The target is the transcription termination/antitermination protein NusG.

Target sequence: MSKAQWYVAHTYSGYENKVKLNIEKNIENRGLQDQILEVRVPMQSVIELKNGVEKLADKKLFPGYVLVHMVMNDETWYVVRNTRGVTGFVGPGSKAVPLTPGEIENLGFGSVSSDSKQERLLIDFSPGDSVTVIGGAWKGTAGIITEINDAKKTVAINVDMFGRSTKVELGFSEIRRI

Starting binder sequence: QSLAMLFARFLDLIDQNEEVEEEFLEEIEEAEDDDDEEEEDRIFEAFREVNEEYYEETDEIFREMLEEMRRR

A model of the two together, with the target as the first chain:
Amino acid sequence: MSKAQWYVAHTYSGYENKVKLNIEKNIENRGLQDQILEVRVPMQSVIELKNGVEKLADKKLFPGYVLVHMVMNDETWYVVRNTRGVTGFVGPGSKAVPLTPGEIENLGFGSVSSDSKQERLLIDFSPGDSVTVIGGAWKGTAGIITEINDAKKTVAINVDMFGRSTKVELGFSEIRRI
Amino acid sequence: QSLAMLFARFLDLIDQNEEVEEEFLEEIEEAEDDDDEEEEDRIFEAFREVNEEYYEETDEIFREMLEEMRRR
């Protein structure tokens, strides 16, 4: 019997939690609990600075995607693929490609990574981290952290926009770690 | 391409399709609130057809991001 692996299902951005519930309902209705083991929406717990107050928030790491821990076969594939809100599996020619253990760790879930999901009092950014700007004039831009100012709660990132590198200073609440 | 650039392209595509995704969420939530399964089915089919090319692009970039992560 094939071992369960992690696969990626695509959904509509904003519908991820509903897809998770819909898959879980289908697992129960079809009695597939020993083959489709877990559905997760990739999240990163961060501490945001909101009006000068630190606030814990969970942020979706990849809008529009959910992860499924499952044994891949025709029945499990069909159930997940045809769940309401699922638009397909991620993979060449719509063939699902399982995640490697390293990719699972980088996405911040799994048994070894469960401690990395614990609440933190401080933002866990490091120089060299890849980030995306989620607020302000640079929204939608990606960059790499070059400096961190814990006292000001800001980071300096280099934004590379088609061959032009610009260094910008953003608040921790204006970026999302990849 | 670097992971940061791939992620920027990914989020840029999501932003470009934001109005369509917001319309989907509004319509599907209303149909779900009314328990109108026939309307839900029509909404899912309509938006699947509208978004086919967009999903192909986002899936491609997502796969490229996974490949870049494997190199680490």
């Amino acid at each position: 019997m094939s071992k369960a692996q992690w696969y990626v299902a695509h959904t509509y951005s904003g519908y991820e939690n509903k897809v998770k519930l819909n898959i879980e309902k289908n697992i129960e209705n079809r009695g597939l609990q020993d083959q489709i083991l877990e559905v997760r929406v990739p999240m990163q717990s961060v501490i945001e600075l909101k009006n000068g107050v630190e606030k814990l928030a969970d942020k979706k790491l990849f809008p529009g995607y959910v992860l499924v821990h499952m044994v891949m076969n025709d029945e499990t594939w069909y159930v997940v693929r045809n769940t309401r809100g699922v638009t397909g599996f991620v993979g060449p020619g719509s063939k699902a490609v399982p995640l490697t253990p390293g990719e699972i760790e980088n996405l911040g879930f799994g048994s070894v990574s469960s401690d990395s999901k614990q609440e933190r009092l401080l933002i866990d950014f490091s120089p060299g981290d890849s980030v995306t700007v989620i607020g302000g004039a640079w929204k939608g831009t990606a960059g790499i952290i070059t400096e961190i100012n814990d006292a000001k709660k800001t980071v300096a990132i280099n934004v590379d926009m088609f061959g032009r590198s610009t260094k910008v200073e953003l608040g921790f609440s204006e970026i999302r770690r990849i | 391409q670097s992971l940061a650039m791939l992620f920027a392209r990914f989020l840029d595509l999501i932003d470009q399709n934001e109005e369509v995704e917001e319309e989907f969420l509004e319509e599907i939530e209303e149909a779900e609130d009314d328990d109108d399964e026939e309307e839900e089915d029509r909404i899912f089919e309509a938006f699947r057809e509208v978004n086919e090319e967009y999903y192909e692009e986002t899936d491609e970039i997502f796969r490229e991001m996974l490949e870049e992560m494997r190199r680490r």

All structures and binding effects described here come from computer modelling, and none has been measured.

Mutant Glu32Asp + Phe62Leu + Leu66Glu shows a predicted loss in affinity against the reference, meaning the best design so far, here the starting binder. In binder helix 1, Asp32 keeps the salt bridge to target Lys18 but loses the hydrogen bond to Tyr15. In helix 2, Leu62 no longer reaches target Val8 and Val90, and Glu66 trades packing on target Leu99 for a like charge beside Glu103. Each change could hurt, and the pose also shifts. The mutant is dropped.

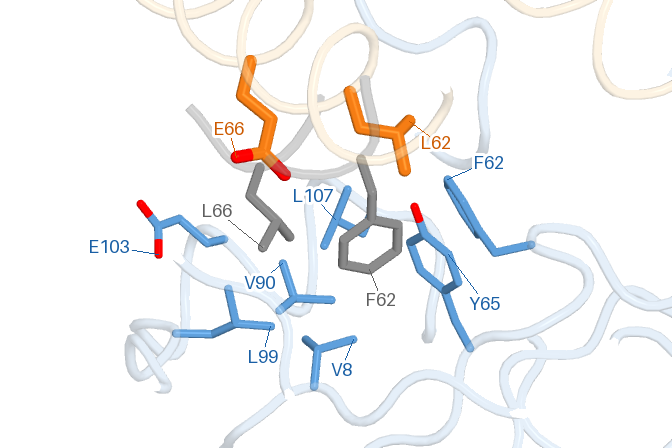
Phe62Leu and Leu66Glu near target Phe62, Tyr65, Val90, Leu99 and Glu103, with old side chains gray, new ones orange and target residues blue. In every panel, a dashed line is a polar contact in that particular model; some don't hold up in repeat predictions, and the text doesn't count them.

Next is the binder carrying Thr58Arg + Asp59Asn + Phe62Met, all in helix 2, which is predicted to outperform the reference. Thr58 bonded only to target Tyr65, while the longer Arg58 also hydrogen-bonds to His10 and the Thr11 backbone. Binder Asn59 retains its Tyr65 bonds and adds packing on His10. Flexible Met62 still covers target Phe62, Tyr65 and Val90. The wider polar network may explain the gain, though no mutation is isolated. This mutant becomes the reference.

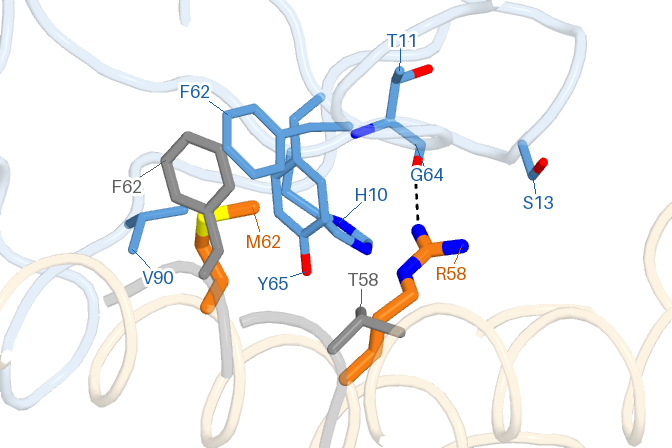
Thr58Arg and Phe62Met with target His10, Thr11, Phe62, Tyr65 and Val90.

With Phe7Lys + Leu11Phe + Tyr55Phe + Arg63Val, computed affinity rises. In helix 1, Lys7 leaves the target's Leu61, Phe62 and Trp138 to lie against Leu107 and hydrogen-bond to the Asn106 backbone. Binder Leu11 only grazed target Pro63, but the larger Phe11 rests on both it and Phe62, plausibly burying more nonpolar surface. In helix 2, Phe55 keeps target Tyr12 and exchanges His10 for Thr87, while Val63 preserves the contact with target Gly91 and Pro92. All four mutations enter the reference.

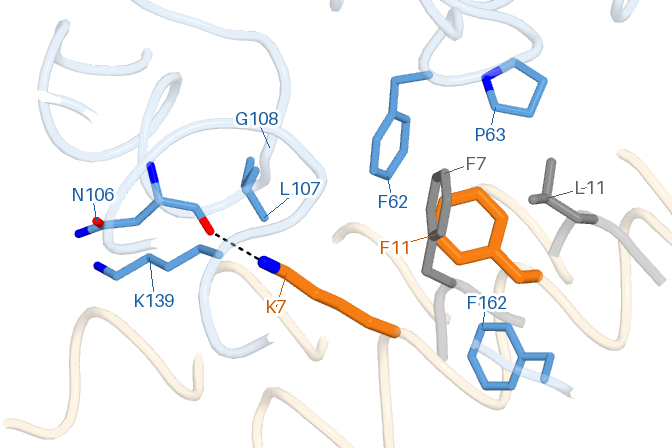
Phe7Lys and Leu11Phe with target Phe62, Pro63, Asn106 and Leu107.

Phe24Tyr probably leaves the binder holding the target less tightly. Phe24, in helix 1, sits against the target's Tyr12 and Tyr15, whereas Tyr24 makes no lasting contact. The only chemical difference is a hydroxyl, which this aromatic patch seems to accommodate poorly. Phe24 stays.

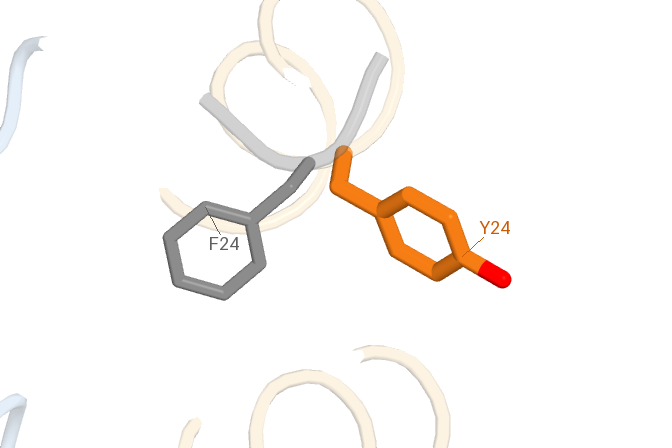
Phe24Tyr, with the old binder laid onto the new pose and no target residue near enough to draw.

The Glu21Arg + Phe24Tyr + Met62Ala mutant's modelled grip is far looser than the reference's. Binder Arg21, in helix 1, lacks the glutamate's hydrogen bonds to target Ser13, and Tyr24 touches Tyr12 but not Tyr15. Binder Met62 now fills a site lined by target Phe62, Tyr65, Val90, Leu107 and Phe109, of which alanine reaches only Val90. Emptying that hydrophobic site may be why the loss exceeds that of Phe24Tyr alone, although Arg21 could contribute. The reference stands.

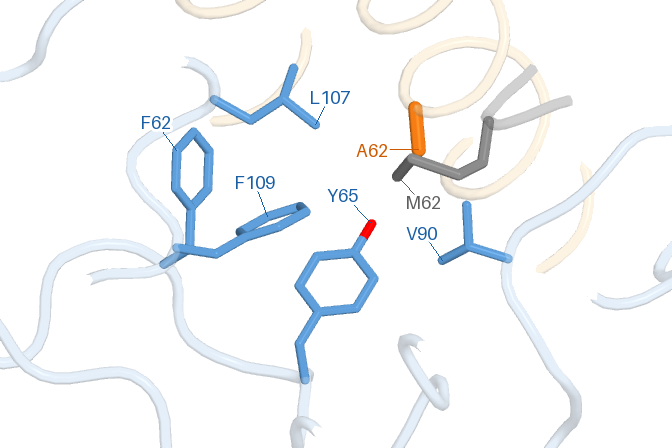
Met62Ala with target Phe62, Tyr65, Val90, Leu107 and Phe109.

Mutant Lys7Arg + Glu21Asp + Asn59Asp shows essentially no change in predicted affinity. Binder Arg7 bonds to the target backbone at Leu61 instead of Asn106, and the shorter Asp21 scarcely reaches Ser13. Binder Asp59 keeps target His10 and swaps a bond to the Gly91 backbone for bonds to Tyr65. These conservative changes may be individually harmless or may offset one another. None is kept.

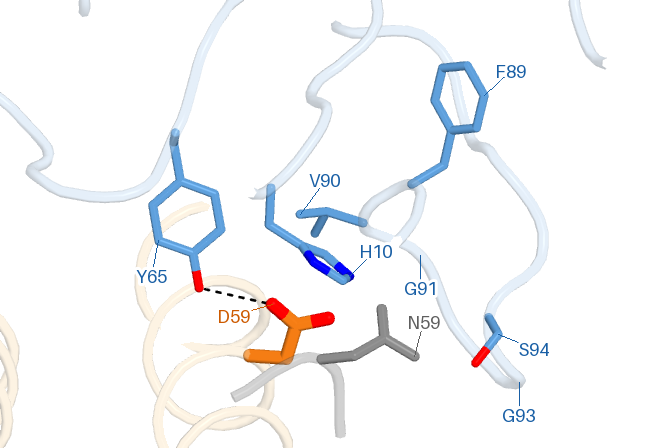
Asn59Asp with target His10, Tyr65 and Gly91.

The binder carrying Glu21Phe + Glu32Gln + Glu40Thr + Leu66Tyr is expected to underperform the reference. Phe21 lies on target Tyr12 and Ser13 without hydrogen bonding, while Gln32 bonds to both Tyr15 and Lys18. Thr40, in helix 2, cannot make the glutamate's salt bridge to target Arg84, though binder Glu37 picks one up. Binder Tyr66 spreads over target Val90, Val97, Leu99 and Leu107. Touching more residues is evidently not enough, and the mutant is discarded.

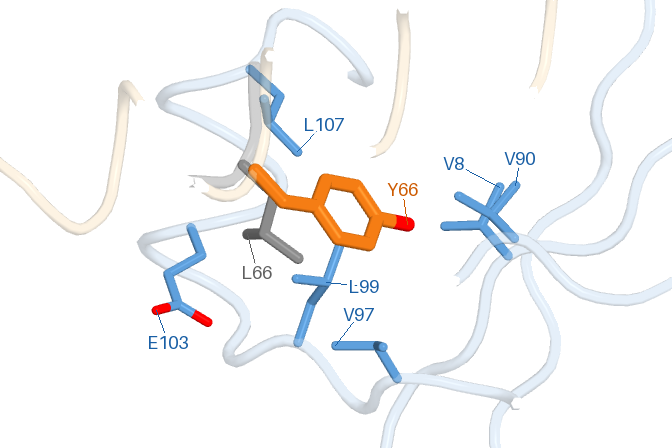
Leu66Tyr with target Val90, Val97, Leu99 and Leu107.

With Lys7His + Phe11Leu + Phe55Val + Val63Met, predicted affinity falls. Binder His7 moves from target Asn106 and Leu107 to Leu61, Phe62 and Phe162. Binder Leu11 gives up target Phe62, Val55 loses Tyr12, and Met63 meets the same residues as valine did. Removing two aromatic rings is a plausible cause, and the reference is unchanged.

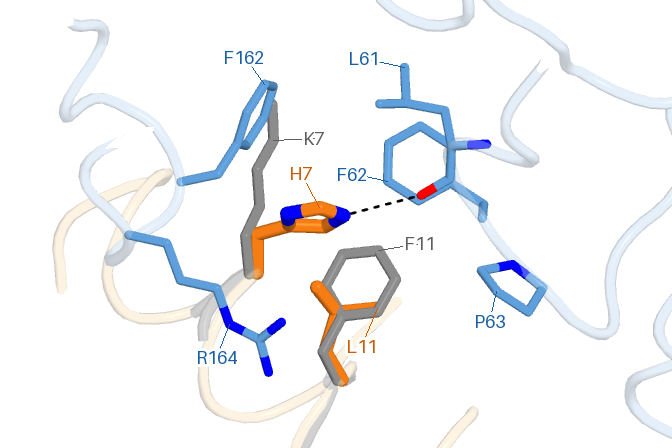
Lys7His and Phe11Leu near target Leu61, Phe62, Pro63 and Phe162, with the old binder laid onto the new pose.

Phe55Leu likely leaves the binder less tightly bound. The phenylalanine packs against target Tyr12 and Thr87, but leucine finds no stable partner. Since this mutation comes alone, it suggests that hydrophobicity is insufficient here and that a ring's reach and flat face matter. Phe55 stays.

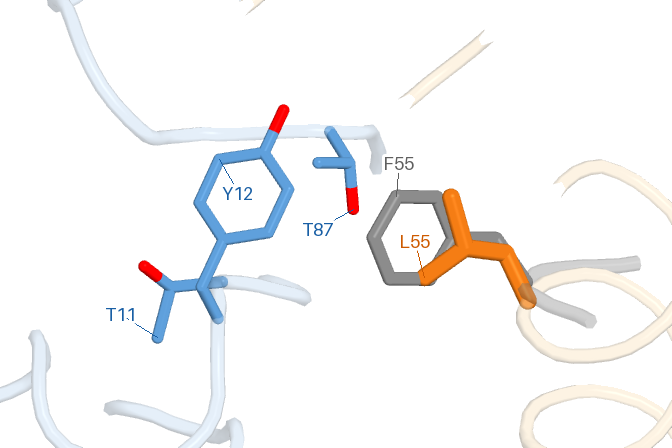
Phe55Leu with target Thr11, Tyr12 and Thr87.

The Ala4Pro + Ala8Glu + Asn59His mutant's computed grip is looser than before. Binder positions 4 and 8, in helix 1, make no consistent target contact in either form. His59 retains packing on target His10 and the bond to the Gly91 backbone, but loses the hydrogen bond to His10. That loss may matter, as may proline's tendency to disturb helices. The mutant is set aside.

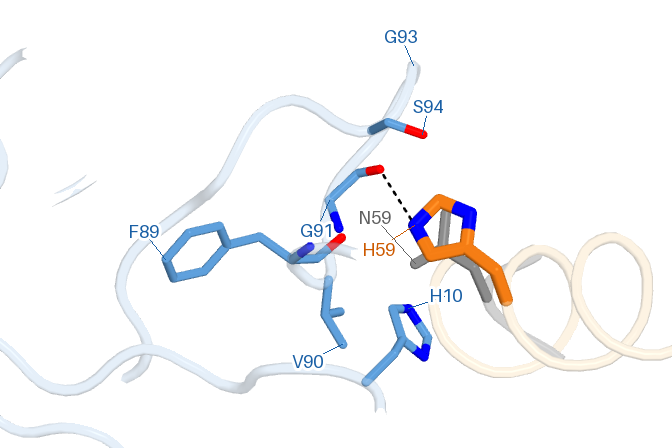
Asn59His with target His10, Val90 and Gly91.

Mutant Glu21Val + Glu40Tyr + Met65Ile + Arg72His shows a large predicted loss in affinity. Binder Val21 cannot hydrogen-bond through its side chain to target Ser13. Tyr40 gains a bond to target Tyr15 but forfeits its salt bridge to Arg84, which again passes to binder Glu37. In helix 2, branched Ile65 touches target Phe62 where methionine touched Leu107, and binder Lys7 loses Asn106 and Leu107. Position 72, at the binder's tail, stays clear of the target. The damage may be spread over several sites, and nothing is kept.

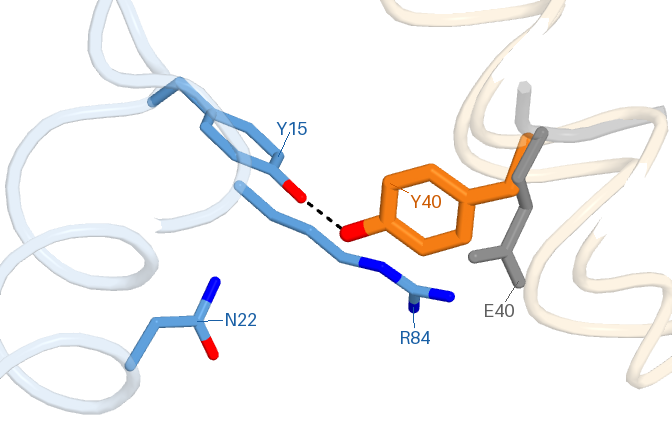
Glu40Tyr near target Tyr15 and Arg84, with the old binder laid onto the new pose.

The binder carrying Asp15Tyr + Phe24Met + Phe55Met + Leu66Gln is predicted to bind less well than the reference. Binder position 15, in helix 1, remains out of contact. Met24 and Met55 both keep target Tyr12 but lose Tyr15 and Thr87, respectively. Gln66 sets a polar amide against nonpolar target Leu99. Methionine may be an incomplete substitute for either ring, and the reference holds.

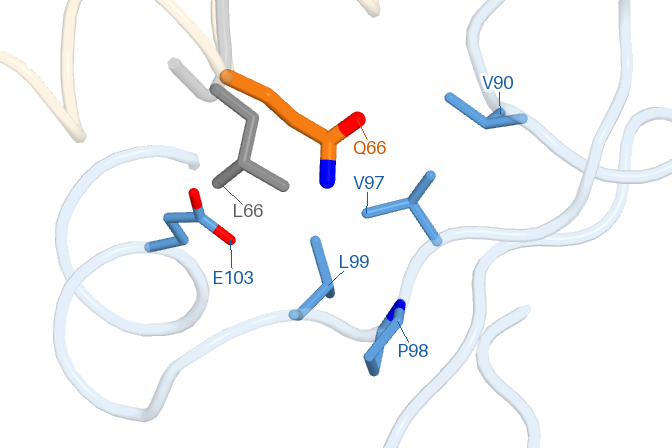
Leu66Gln with target Val97, Leu99 and Glu103.

With Glu21Phe + Glu40Trp + Phe47Tyr, modelled affinity drops. Binder Phe21 trades the bonds to target Ser13 for packing on Tyr12, and Trp40 leans on Arg84 without pairing with its charge. In helix 2, Tyr47 only brushes target Tyr12, on which the phenylalanine rested. Added aromatic bulk apparently fails to repay these losses, so the mutant is dropped.

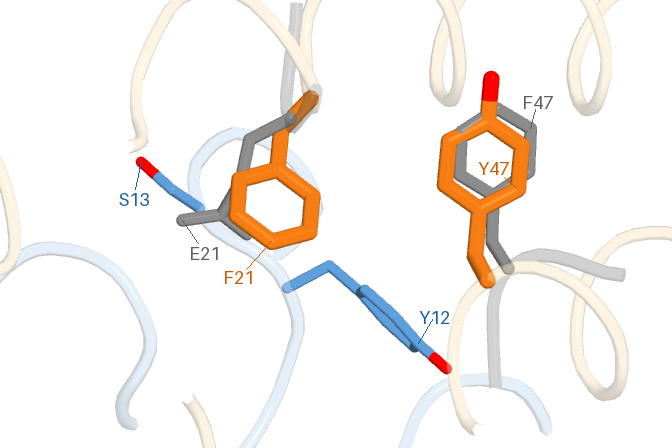
Glu21Phe and Phe47Tyr with target Tyr12 and Ser13.

Gln1Pro + Arg48Gly + Leu66Ile + Met69Ile probably leaves the binder attached about as tightly as before. The binder's first residue stays off the target. In helix 2, position 48 bonds to target Tyr12 through the backbone, which glycine can also do. Ile66 keeps target Leu99 and exchanges Glu103 for Leu107, while Ile69 matches methionine's contacts with Glu103, Asn106 and Leu107. Similarly sized aliphatic groups seem acceptable at both positions, but the reference is retained.

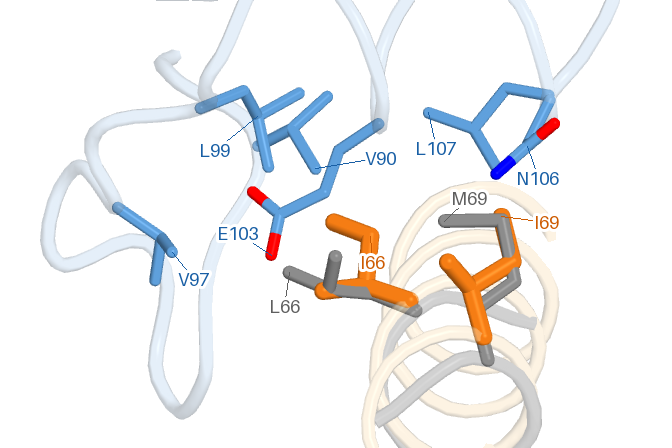
Leu66Ile and Met69Ile with target Leu99, Glu103, Asn106 and Leu107.

The Phe10Leu mutant's predicted grip is tighter than before. In helix 1, Phe10 touches target Phe62 and Tyr65, and leucine keeps only Phe62. Elsewhere, binder Arg58 gains a hydrogen bond to target His10 and Phe55 reaches Thr11, while Phe44 loses Tyr12. The local contacts do not explain the gain; perhaps the smaller side chain lets helix 2 settle better. This mutant becomes the reference.

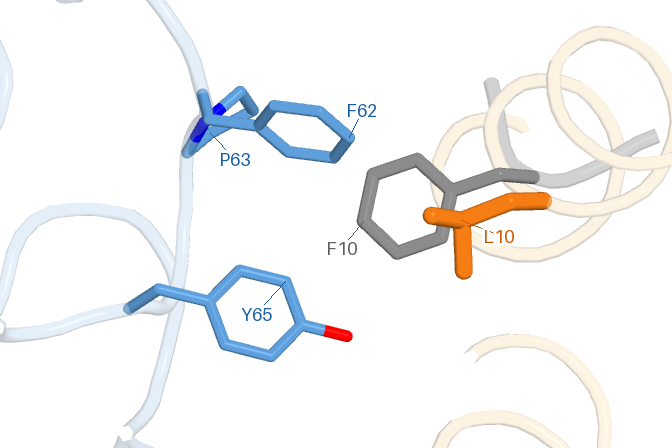
Phe10Leu with target Phe62, Pro63 and Tyr65.

Mutant Glu32Lys + Glu40Met + Met65Val + Leu66Glu shows a large computed loss in affinity. No reliable pose emerges, so the new contacts are unknown. In the reference, these binder positions engage target Tyr15, Arg84, Leu107 and Leu99, respectively. Lys32 might repel target Lys18, Met40 cannot form a salt bridge, Val65 is short, and Glu66 brings charge to a nonpolar contact. The mutant is discarded.

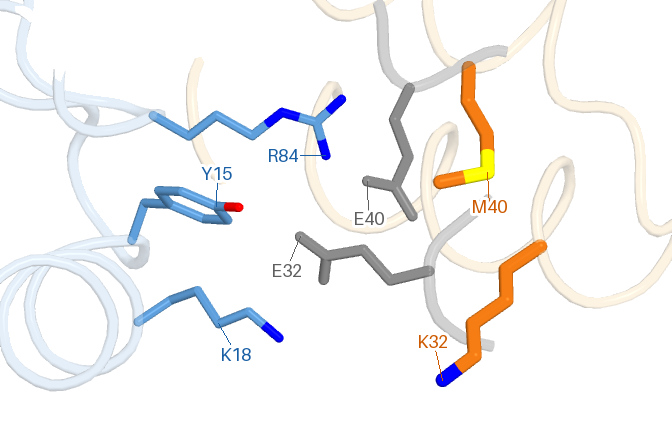
Glu32Lys and Glu40Met near target Tyr15, Lys18 and Arg84, with the mutant laid onto the earlier design's pose.

The best design overall carries Phe7Lys + Phe10Leu + Leu11Phe + Tyr55Phe + Thr58Arg + Asp59Asn + Phe62Met + Arg63Val. It is predicted to bind far better than the starting binder, with a confidently modelled interface.

Final binder sequence: QSLAMLKARLFDLIDQNEEVEEEFLEEIEEAEDDDDEEEEDRIFEAFREVNEEYFEERNEIMVEMLEEMRRR

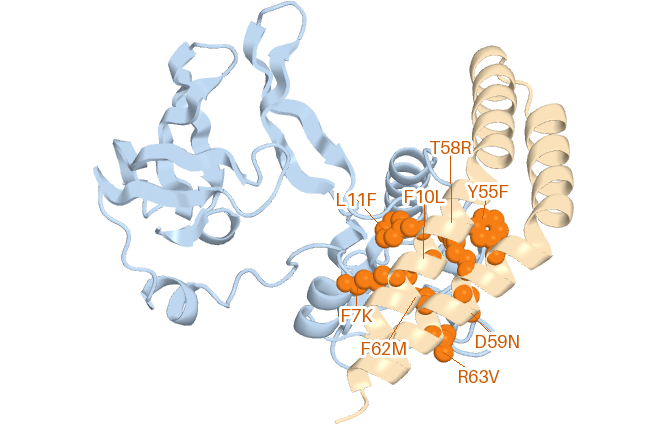
The whole final complex, with the target pale blue, the binder pale orange and side chains that differ from the start as orange spheres.

The predictions favor phenylalanine at binder positions 24 and 55, around the target's Tyr12, Tyr15 and Thr87, and leucine at binder position 10, against target Phe62. These preferences rest on single mutations; the others are inferred from combinations and contacts. The target's hydrophobic surface around Phe62, Val90, Leu99 and Leu107 appears to suit binder Phe11, Met62 and Met65, with leucine or isoleucine at 66 and methionine or isoleucine at 69. Target His10 and Tyr65 pair well with binder Arg58 and a small polar residue at 59. Acidic side chains are favored at binder positions 21, 32 and 40, facing target Ser13, Tyr15 and Arg84.

The predictions argue against a hydroxyl on the binder's ring at 24 or an aliphatic side chain at 55. More tentatively, they disfavor shrinking position 62, branching at 65, polar groups at 66, and trading the acidic contacts for hydrophobic bulk.